Scientist: The target is the ribosomal processing cysteine protease Prp from Lachnospiraceae: MIKITIKRDSNDYKEFQICGHAEYDDYGSDIVCASISILAISTVNALDAFTDADFVLEQDPERGLIHLTFNSSMDHDTKLLMDAMVLGIQATAEEYGTDYIQVIFEEV

The starting binder is a nanobody, numbered sequentially along its chain: QVQLVESGGGLVQAGGTLKLSCAASGSVEGMARAAWYRQAPGKQRELVASIHLSGRTNYADSVKGRFTISKDNAENTLYLRMNSLKPEDTAVYYCKAFLIVDNVREAYWGQGTQVTVSS

The predicted pose of the binder on its target:
């Protein structure tokens, strides 16, 4: 089970967390984990390349952890990049089903 | 402990040149987005120049064409070459960089280096 938690305050993303591993067979597990990881890390790199967003990124490959926390309010470009990431994550979750990927939105 | 350490500041005559350096010390895996800020007495800290992971650079209007930001990824060192210095460039200059330390990427600030431009 890959668990994805997205915390928001109104329209601002505050925290994004991926934790766990897909319980697919070896082939499917690799594809699901790779798809989610590429999407998240590519988005963080885009934040670094194209925006001035102030954030903390923590990774722990053994736990399947990617944890992103934003320290300030978001400008338009940061929101757009995060919205694009979330769109991709939701599409991936629909493709593989909620038994493998669970997406949770929380208001803070 | 991981630190950003600025150097290269000092006193220079108007029209002169300085090169600031900002080196990451300690066990650092990499340097991502980085920037130079400055703060003149009685003023708020302002962005001077930034360099993004893509290599894209941005400059404050007051320094365009005179200052050049660059980064050495192998040495985890940020630079600011300042040409045609003016008295209004007098300030404490701070570096800010996203450093990768123990799988954590977050912003660090240097302590600052004084630049004084005499008329």
């Amino acid at each position: 089970m890959i668990k994805i938690t997205i915390k928001r305050d109104s329209n601002d993303y505050k925290e994004f967390q991926i934790c766990g591993h897909a319980e697919y067979d070896d082939y499917g597990s690799d594809i699901v984990c790779a798809s989610i990881s590429i999407l998240a890390i590519s988005t963080v790199n885009a934040l670094d390349a194209f925006t001035d967003a102030d954030f903390v990124l923590e990774q722990d490959p053994e736990r399947g952890l990617i944890h992103l926390t934003f320290n300030s309010s978001m400008d338009h470009d940061t929101k757009l990049l995060m919205d694009a990431m979330v769109l991709g994550i939701q599409a991936t979750a629909e493709e593989y089903g909620t038994d493998y990927i669970q997406v949770i939105f929380e208001e803070v | 402990q991981v630190q950003l350490v600025e150097s290269g500041g000092g006193l220079v005559q108007a029209g002169g040149t300085l090169k600031l350096s900002c080196a990451a010390s300690g066990s650092v895996e990499g340097m991502a987005r980085a920037a130079w800020y400055r703060q003149a007495p009685g003023k708020q800290r302002e962005l001077v120049a930034s360099i993004h992971l893509s290599g894209r650079t941005n400059y404050a209007d007051s320094v365009k064409g005179r200052f050049t930001i660059s980064k050495d990824n192998a040495e985890n060192t940020l630079y600011l070459r300042m040409n045609s210095l003016k008295p209004e460039d007098t300030a404490v200059y701070y570096c800010k960089a996203f450093l990768i330390v123990d799988n954590v990427r977050e912003a660090y600030w240097g302590q600052g280096t004084q630049v004084t431009v005499s008329s």

All structures and shifts in binding here are computed, not measured.

Does L53V in the binder's CDR2 improve predicted binding, or is it a liability?

Colleague: It's a predicted liability. Leucine rests against N45, D48 and A49 on a target helix and shares a backbone hydrogen bond with D48. Valine keeps only the packing on D48, probably because it is too short to span the patch. The binder's S54 and R56 each lose a contact too, so L53 stays.

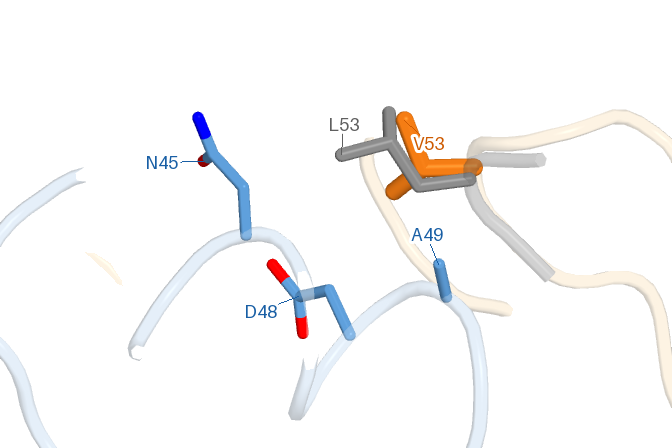
L53V beside target N45, D48 and A49, with the old side chain gray, the new one orange and target residues blue. Dashes in these pictures mark polar contacts in a single prediction; a bond that most other predictions lack is treated as absent in the text.

Scientist: How would you classify the predicted effect of A32S, in CDR1, on affinity?

Colleague: Enhancing. Alanine only grazes target D48, whereas serine hydrogen-bonds to it. A small hydroxyl plausibly gives that carboxylate a partner without crowding it. This mutant becomes the running best.

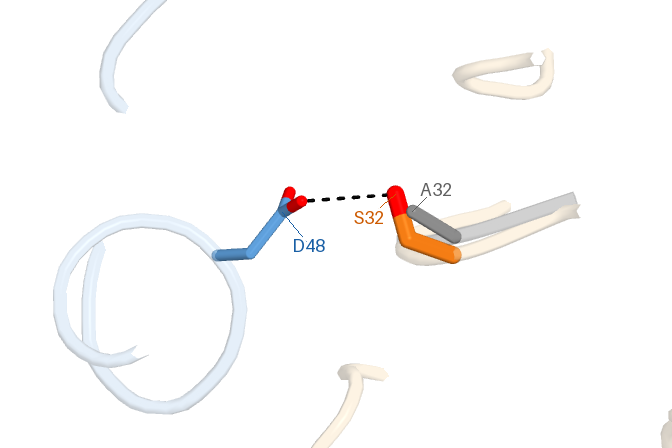
A32S with target D48.

Scientist: Does F98K, in CDR3, improve complementarity with the target?

Colleague: No, predicted binding worsens. Phenylalanine packs against F55 on a target strand. Lysine keeps that contact and adds a salt bridge to target D48 and a hydrogen bond to the target's A53 backbone, while binder R33 gains a salt bridge to target D52. Those gains apparently don't make up for the ring, so F98 stays.

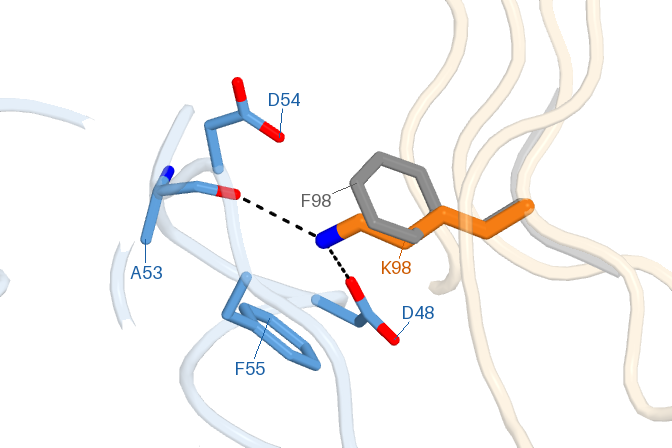
F98K with target D48, A53, D54 and F55.

Scientist: Does S54N, in CDR2, help or hurt?

Colleague: It improves predicted binding and joins the running best. Both residues lean on target A49. Asparagine gives up serine's hydrogen bond to the A49 backbone, but binder R56 forms one instead. That near-even trade doesn't clearly explain the gain.

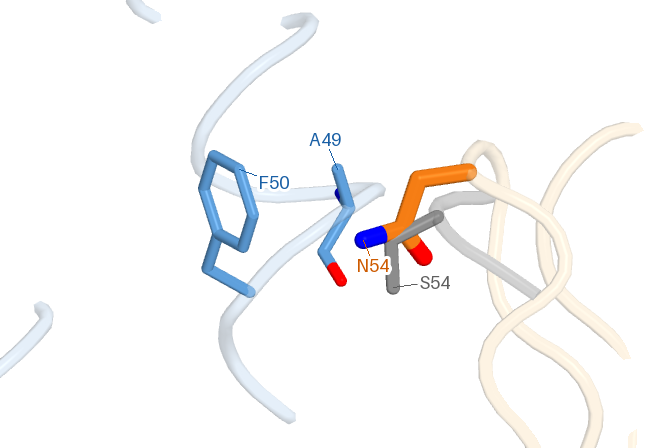
S54N with target A49 and F50.

Scientist: Is N58D, also in CDR2, enhancing, neutral or detrimental?

Colleague: Detrimental, by prediction. Asparagine has no stable contact, and aspartate puts a negative charge near target D52, which likely repels it. Contacts shift elsewhere: binder K96 gains a salt bridge to target D54, but binder R33 loses its bridge to target D48, and binder F98 slides from target F55 to D54. N58 is kept.

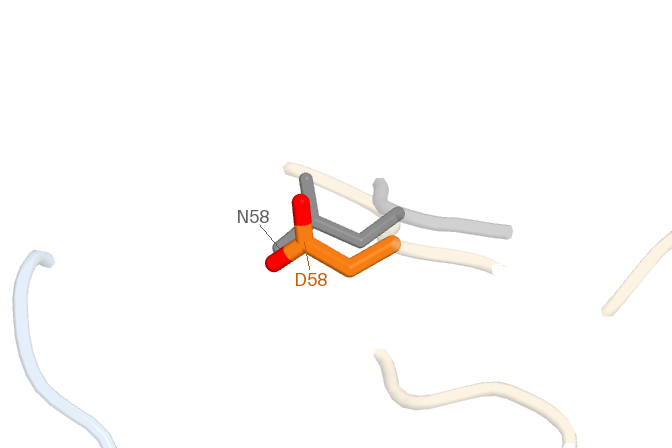
N58D, with no target residue near enough to be drawn.

Scientist: Does S32P+A34G+E106R, spanning CDR1 and CDR3, make for a better fit?

Colleague: Yes, modelled binding improves, and all three changes enter the running best. Proline packs against target D48 in place of serine's hydrogen bond. Position 34 makes no lasting contact either way, and arginine lies on target V56 as glutamate did. Binder K96 and F98 both engage target D54, while binder R56 loses its bond to target A49. Swapping a negative charge for a positive one may suit this acidic surface, but no single change can take the credit.

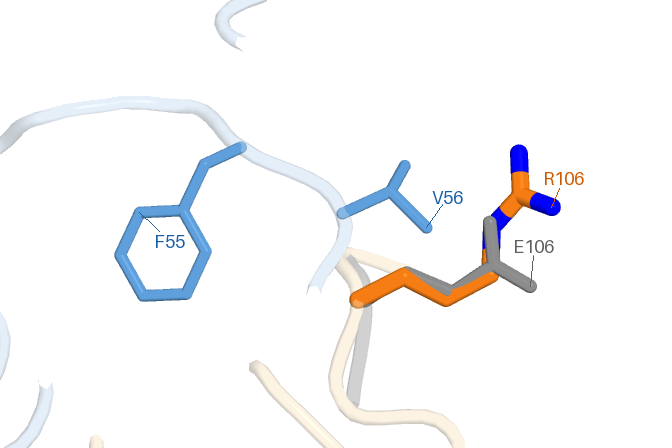
E106R, one of the three changes, with target F55 and V56.

Scientist: Is F98L an improvement or a liability?

Colleague: A liability in the prediction. Phenylalanine now covers target D54 and F55, whereas leucine just brushes target D48 and F55. Binder R56 regains its bond to target A49, but binder K96 loses its salt bridge. A smaller hydrophobic group seems unable to stand in for the flat ring, so F98 remains.

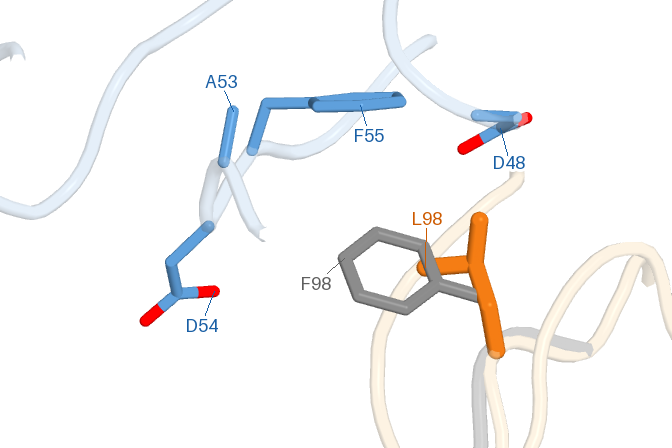
F98L with target D48, A53, D54 and F55.

Scientist: And how would you classify F98R?

Colleague: Detrimental to predicted affinity, so it is dropped. Arginine packs on target F55, forms a salt bridge with D48 and hydrogen-bonds to the A53 and F55 backbones. Meanwhile, binder R33 switches its salt bridge from target D48 to D52 and loses its bond to A53, suggesting that the two arginines compete. With lysine and leucine also faring worse, the position appears to prefer its aromatic ring.

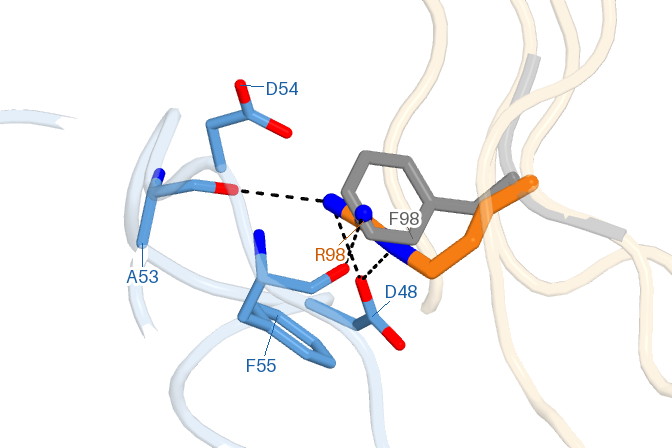
F98R with target D48, A53, D54 and F55.

Scientist: Does R105I, in CDR3, improve complementarity?

Colleague: No, predicted binding becomes far worse. Arginine links two parts of the target: it hydrogen-bonds to N45 and pairs with D48 on the helix, while packing against F55 and L57 on the strand. Isoleucine retains only the packing and backbone hydrogen bond with L57. Binder P32, R33 and F98 lose packing as well. Both length and charge seem to matter, and R105 stays.

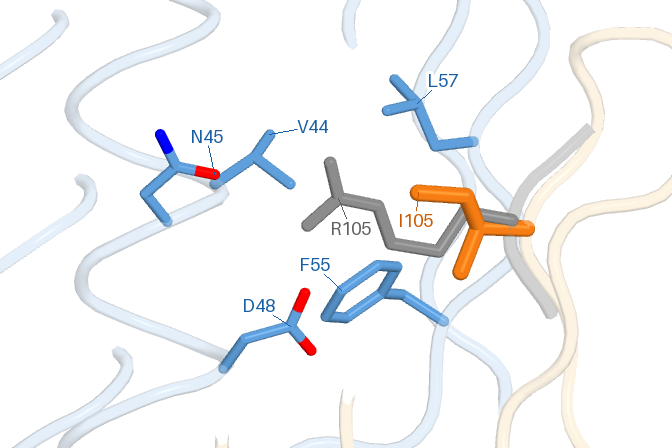
R105I with target V44, N45, D48, F55 and L57.

Scientist: Does R56G, in CDR2, help or hurt?

Colleague: Neither; it's predicted to be neutral. In the running best, this arginine only skims target A49 and F50, so glycine's lack of contact probably costs little. The change isn't carried forward.

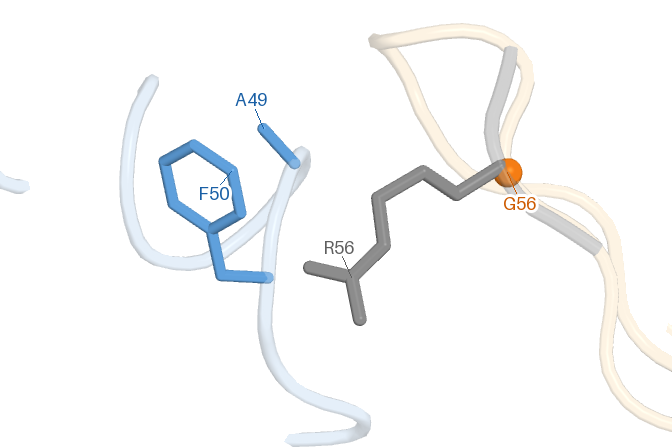
R56G with target A49 and F50.

Scientist: What class does A107G, in CDR3, fall into?

Colleague: Neutral for computed affinity. Alanine lightly touches target D54 and F55, and glycine still brushes F55. The methyl group seems to contribute little, and the running best is unchanged.

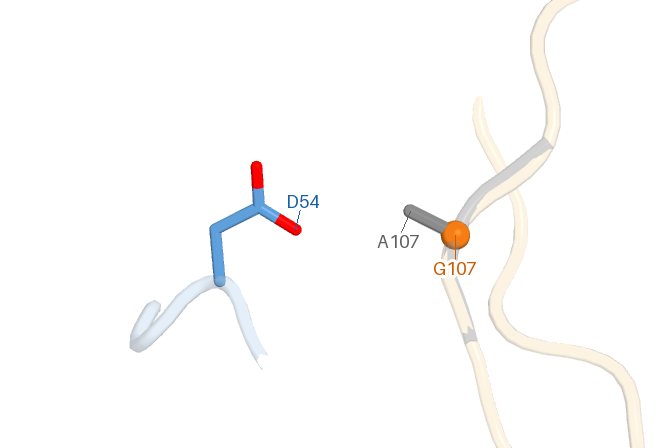
A107G with target D54.

Scientist: Does R56K+N103T+R106W, across CDR2 and CDR3, improve the fit?

Colleague: No, binding is predicted to be much worse. Lysine loses arginine's faint contacts. Threonine still bonds to the backbone of target Q59, though the backbone-to-backbone pairing is gone, and tryptophan packs on target V56 as arginine did. Binder N54 even gains a bond to target A49. The lost pairing or the lost charge at 106 could matter, but the contacts don't explain so large a drop or single out a cause. None of the three is kept.

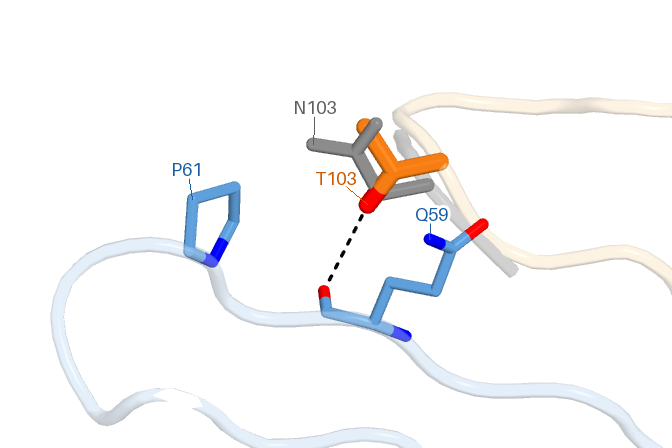
N103T, one of the three changes, with target Q59 and P61.

Scientist: Is V104I, in CDR3, a benefit or a liability?

Colleague: Neither; predicted binding is about the same. Valine grazes target V56, L57 and E58, and isoleucine settles against E58. An extra carbon beside an acidic residue presumably offers little, so V104 stays.

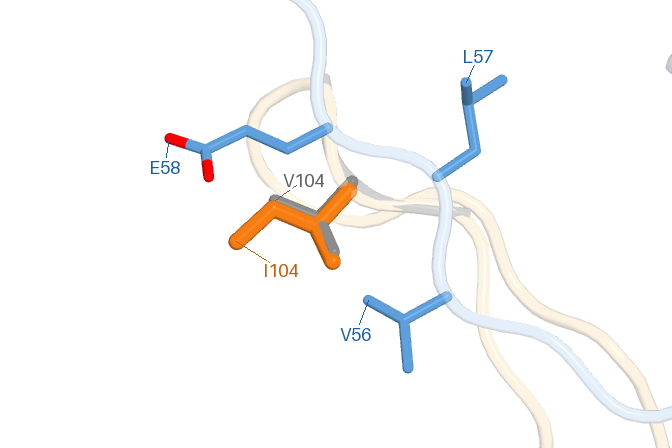
V104I with target V56, L57 and E58.

Scientist: Would you call R106L enhancing, neutral or detrimental?

Colleague: Detrimental, as modelled. Arginine packs against target V56, while leucine makes only glancing contact with F55 and V56, and binder K96 loses its salt bridge to target D54. Arginine's reach, its charge or both may be what helps, and it is retained.

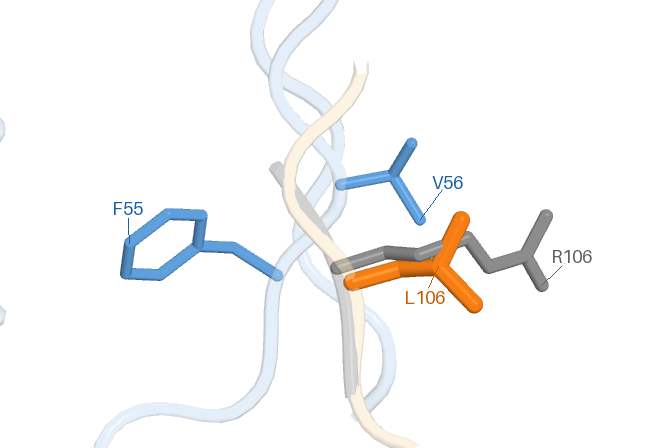
R106L with target F55 and V56.

Scientist: Does K96R, at the base of CDR3, improve complementarity?

Colleague: No, expected binding is essentially unchanged. Either side chain forms the salt bridge with target D54, although with arginine, binder F98 stops packing on that residue. A positive charge of either kind seems adequate, and the running best keeps lysine.

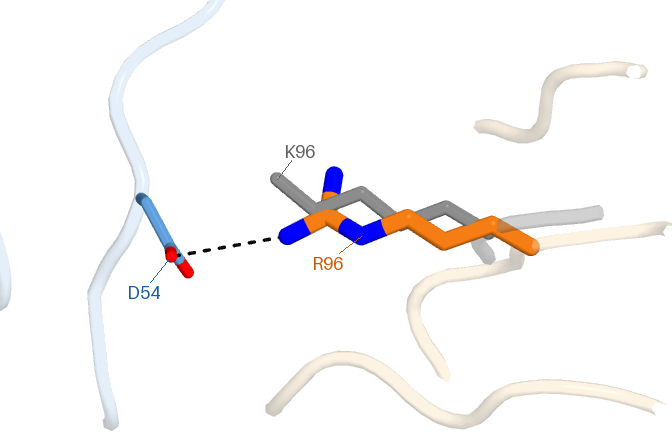
K96R with target D54.

Scientist: Does R33N, in CDR1, improve binding or hinder it?

Colleague: It hinders predicted binding. Arginine forms a salt bridge with target D48, packs on D48 and D52, and hydrogen-bonds to the backbones of T51 and A53 in the target's loop. Asparagine bonds to and packs on D48 alone, probably lacking the reach for the loop. Binder F98 also leaves target F55, and binder R105 trades its bond to target N45 for one to the F55 backbone. R33 stays.

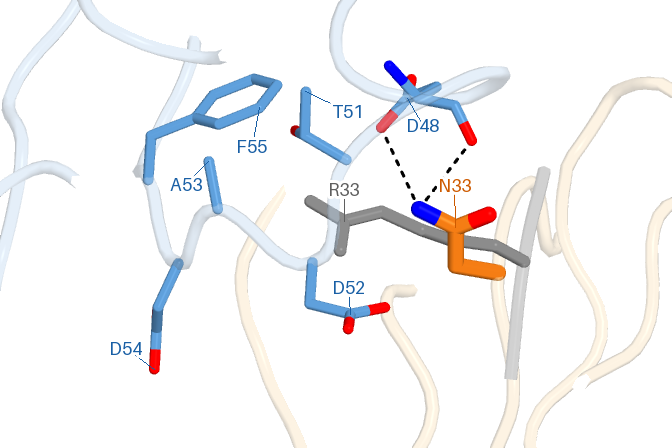
R33N with target D48, T51, D52, A53, D54 and F55.

Scientist: How would you classify R33Y+L53I+N103H, with a change in each CDR?

Colleague: Detrimental to predicted affinity. Tyrosine packs on and bonds to target D52 but lacks the salt bridge to D48. Isoleucine keeps packing on target D48 and A49, yet loses N45 and the backbone bond. Histidine only skirts target L57 to Q59, without the backbone pairing. Binder H52 and F98 gain contacts, but binder F98, R105 and R106 each lose one. The blame can't be assigned to one change, and the mutant is set aside.

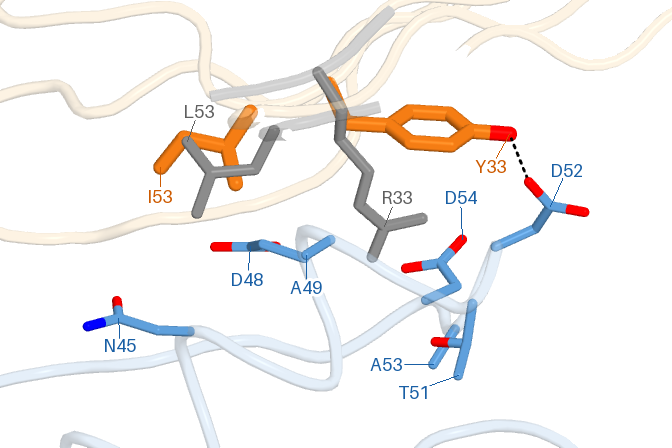
R33Y+L53I, two of the three changes, with target N45, D48, A49, T51, D52, A53 and D54.

Scientist: Which design is best overall?

Colleague: The one carrying A32P+A34G+S54N+E106R relative to the start. Its predicted binding is far better, and its interface is modelled with confidence: QVQLVESGGGLVQAGGTLKLSCAASGSVEGMPRGAWYRQAPGKQRELVASIHLNGRTNYADSVKGRFTISKDNAENTLYLRMNSLKPEDTAVYYCKAFLIVDNVRRAYWGQGTQVTVSS

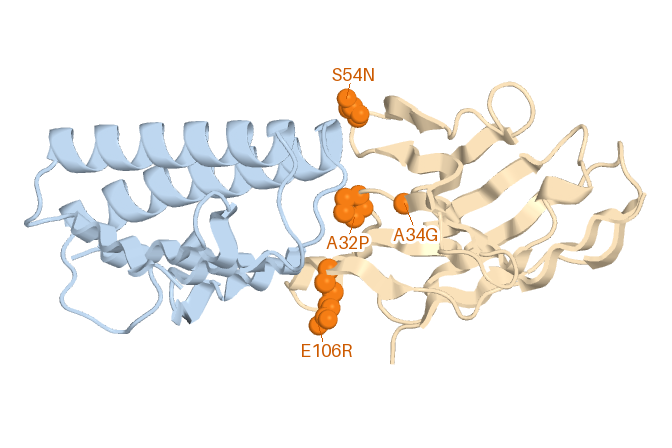
The whole final complex, with the target pale blue, the binder pale orange and side chains that differ from the start as orange spheres.

Scientist: So what does this target want from a binder?

Colleague: The predictions favor long, positive side chains at binder positions 33 and 105, both pairing with target D48, one reaching into the loop and the other spanning helix and strand. Lysine or arginine at 96 meets target D54, and arginine at 106 lies on target V56.

They also favor phenylalanine at binder position 98 against target F55, and leucine at 53 on the helix. Binder P32 packs on target D48, binder H52 and N54 rest on target A49, and H52 also bonds to the target's loop. The backbones of binder 103 and 105 pair with the target's strand. Binder positions 56, 104 and 107 tolerate the individual changes tried.

What they disfavor is shortening the side chains at 33, 53, 105 or 106, placing negative charge near target D52, and giving up the ring at 98, even for an extra salt bridge.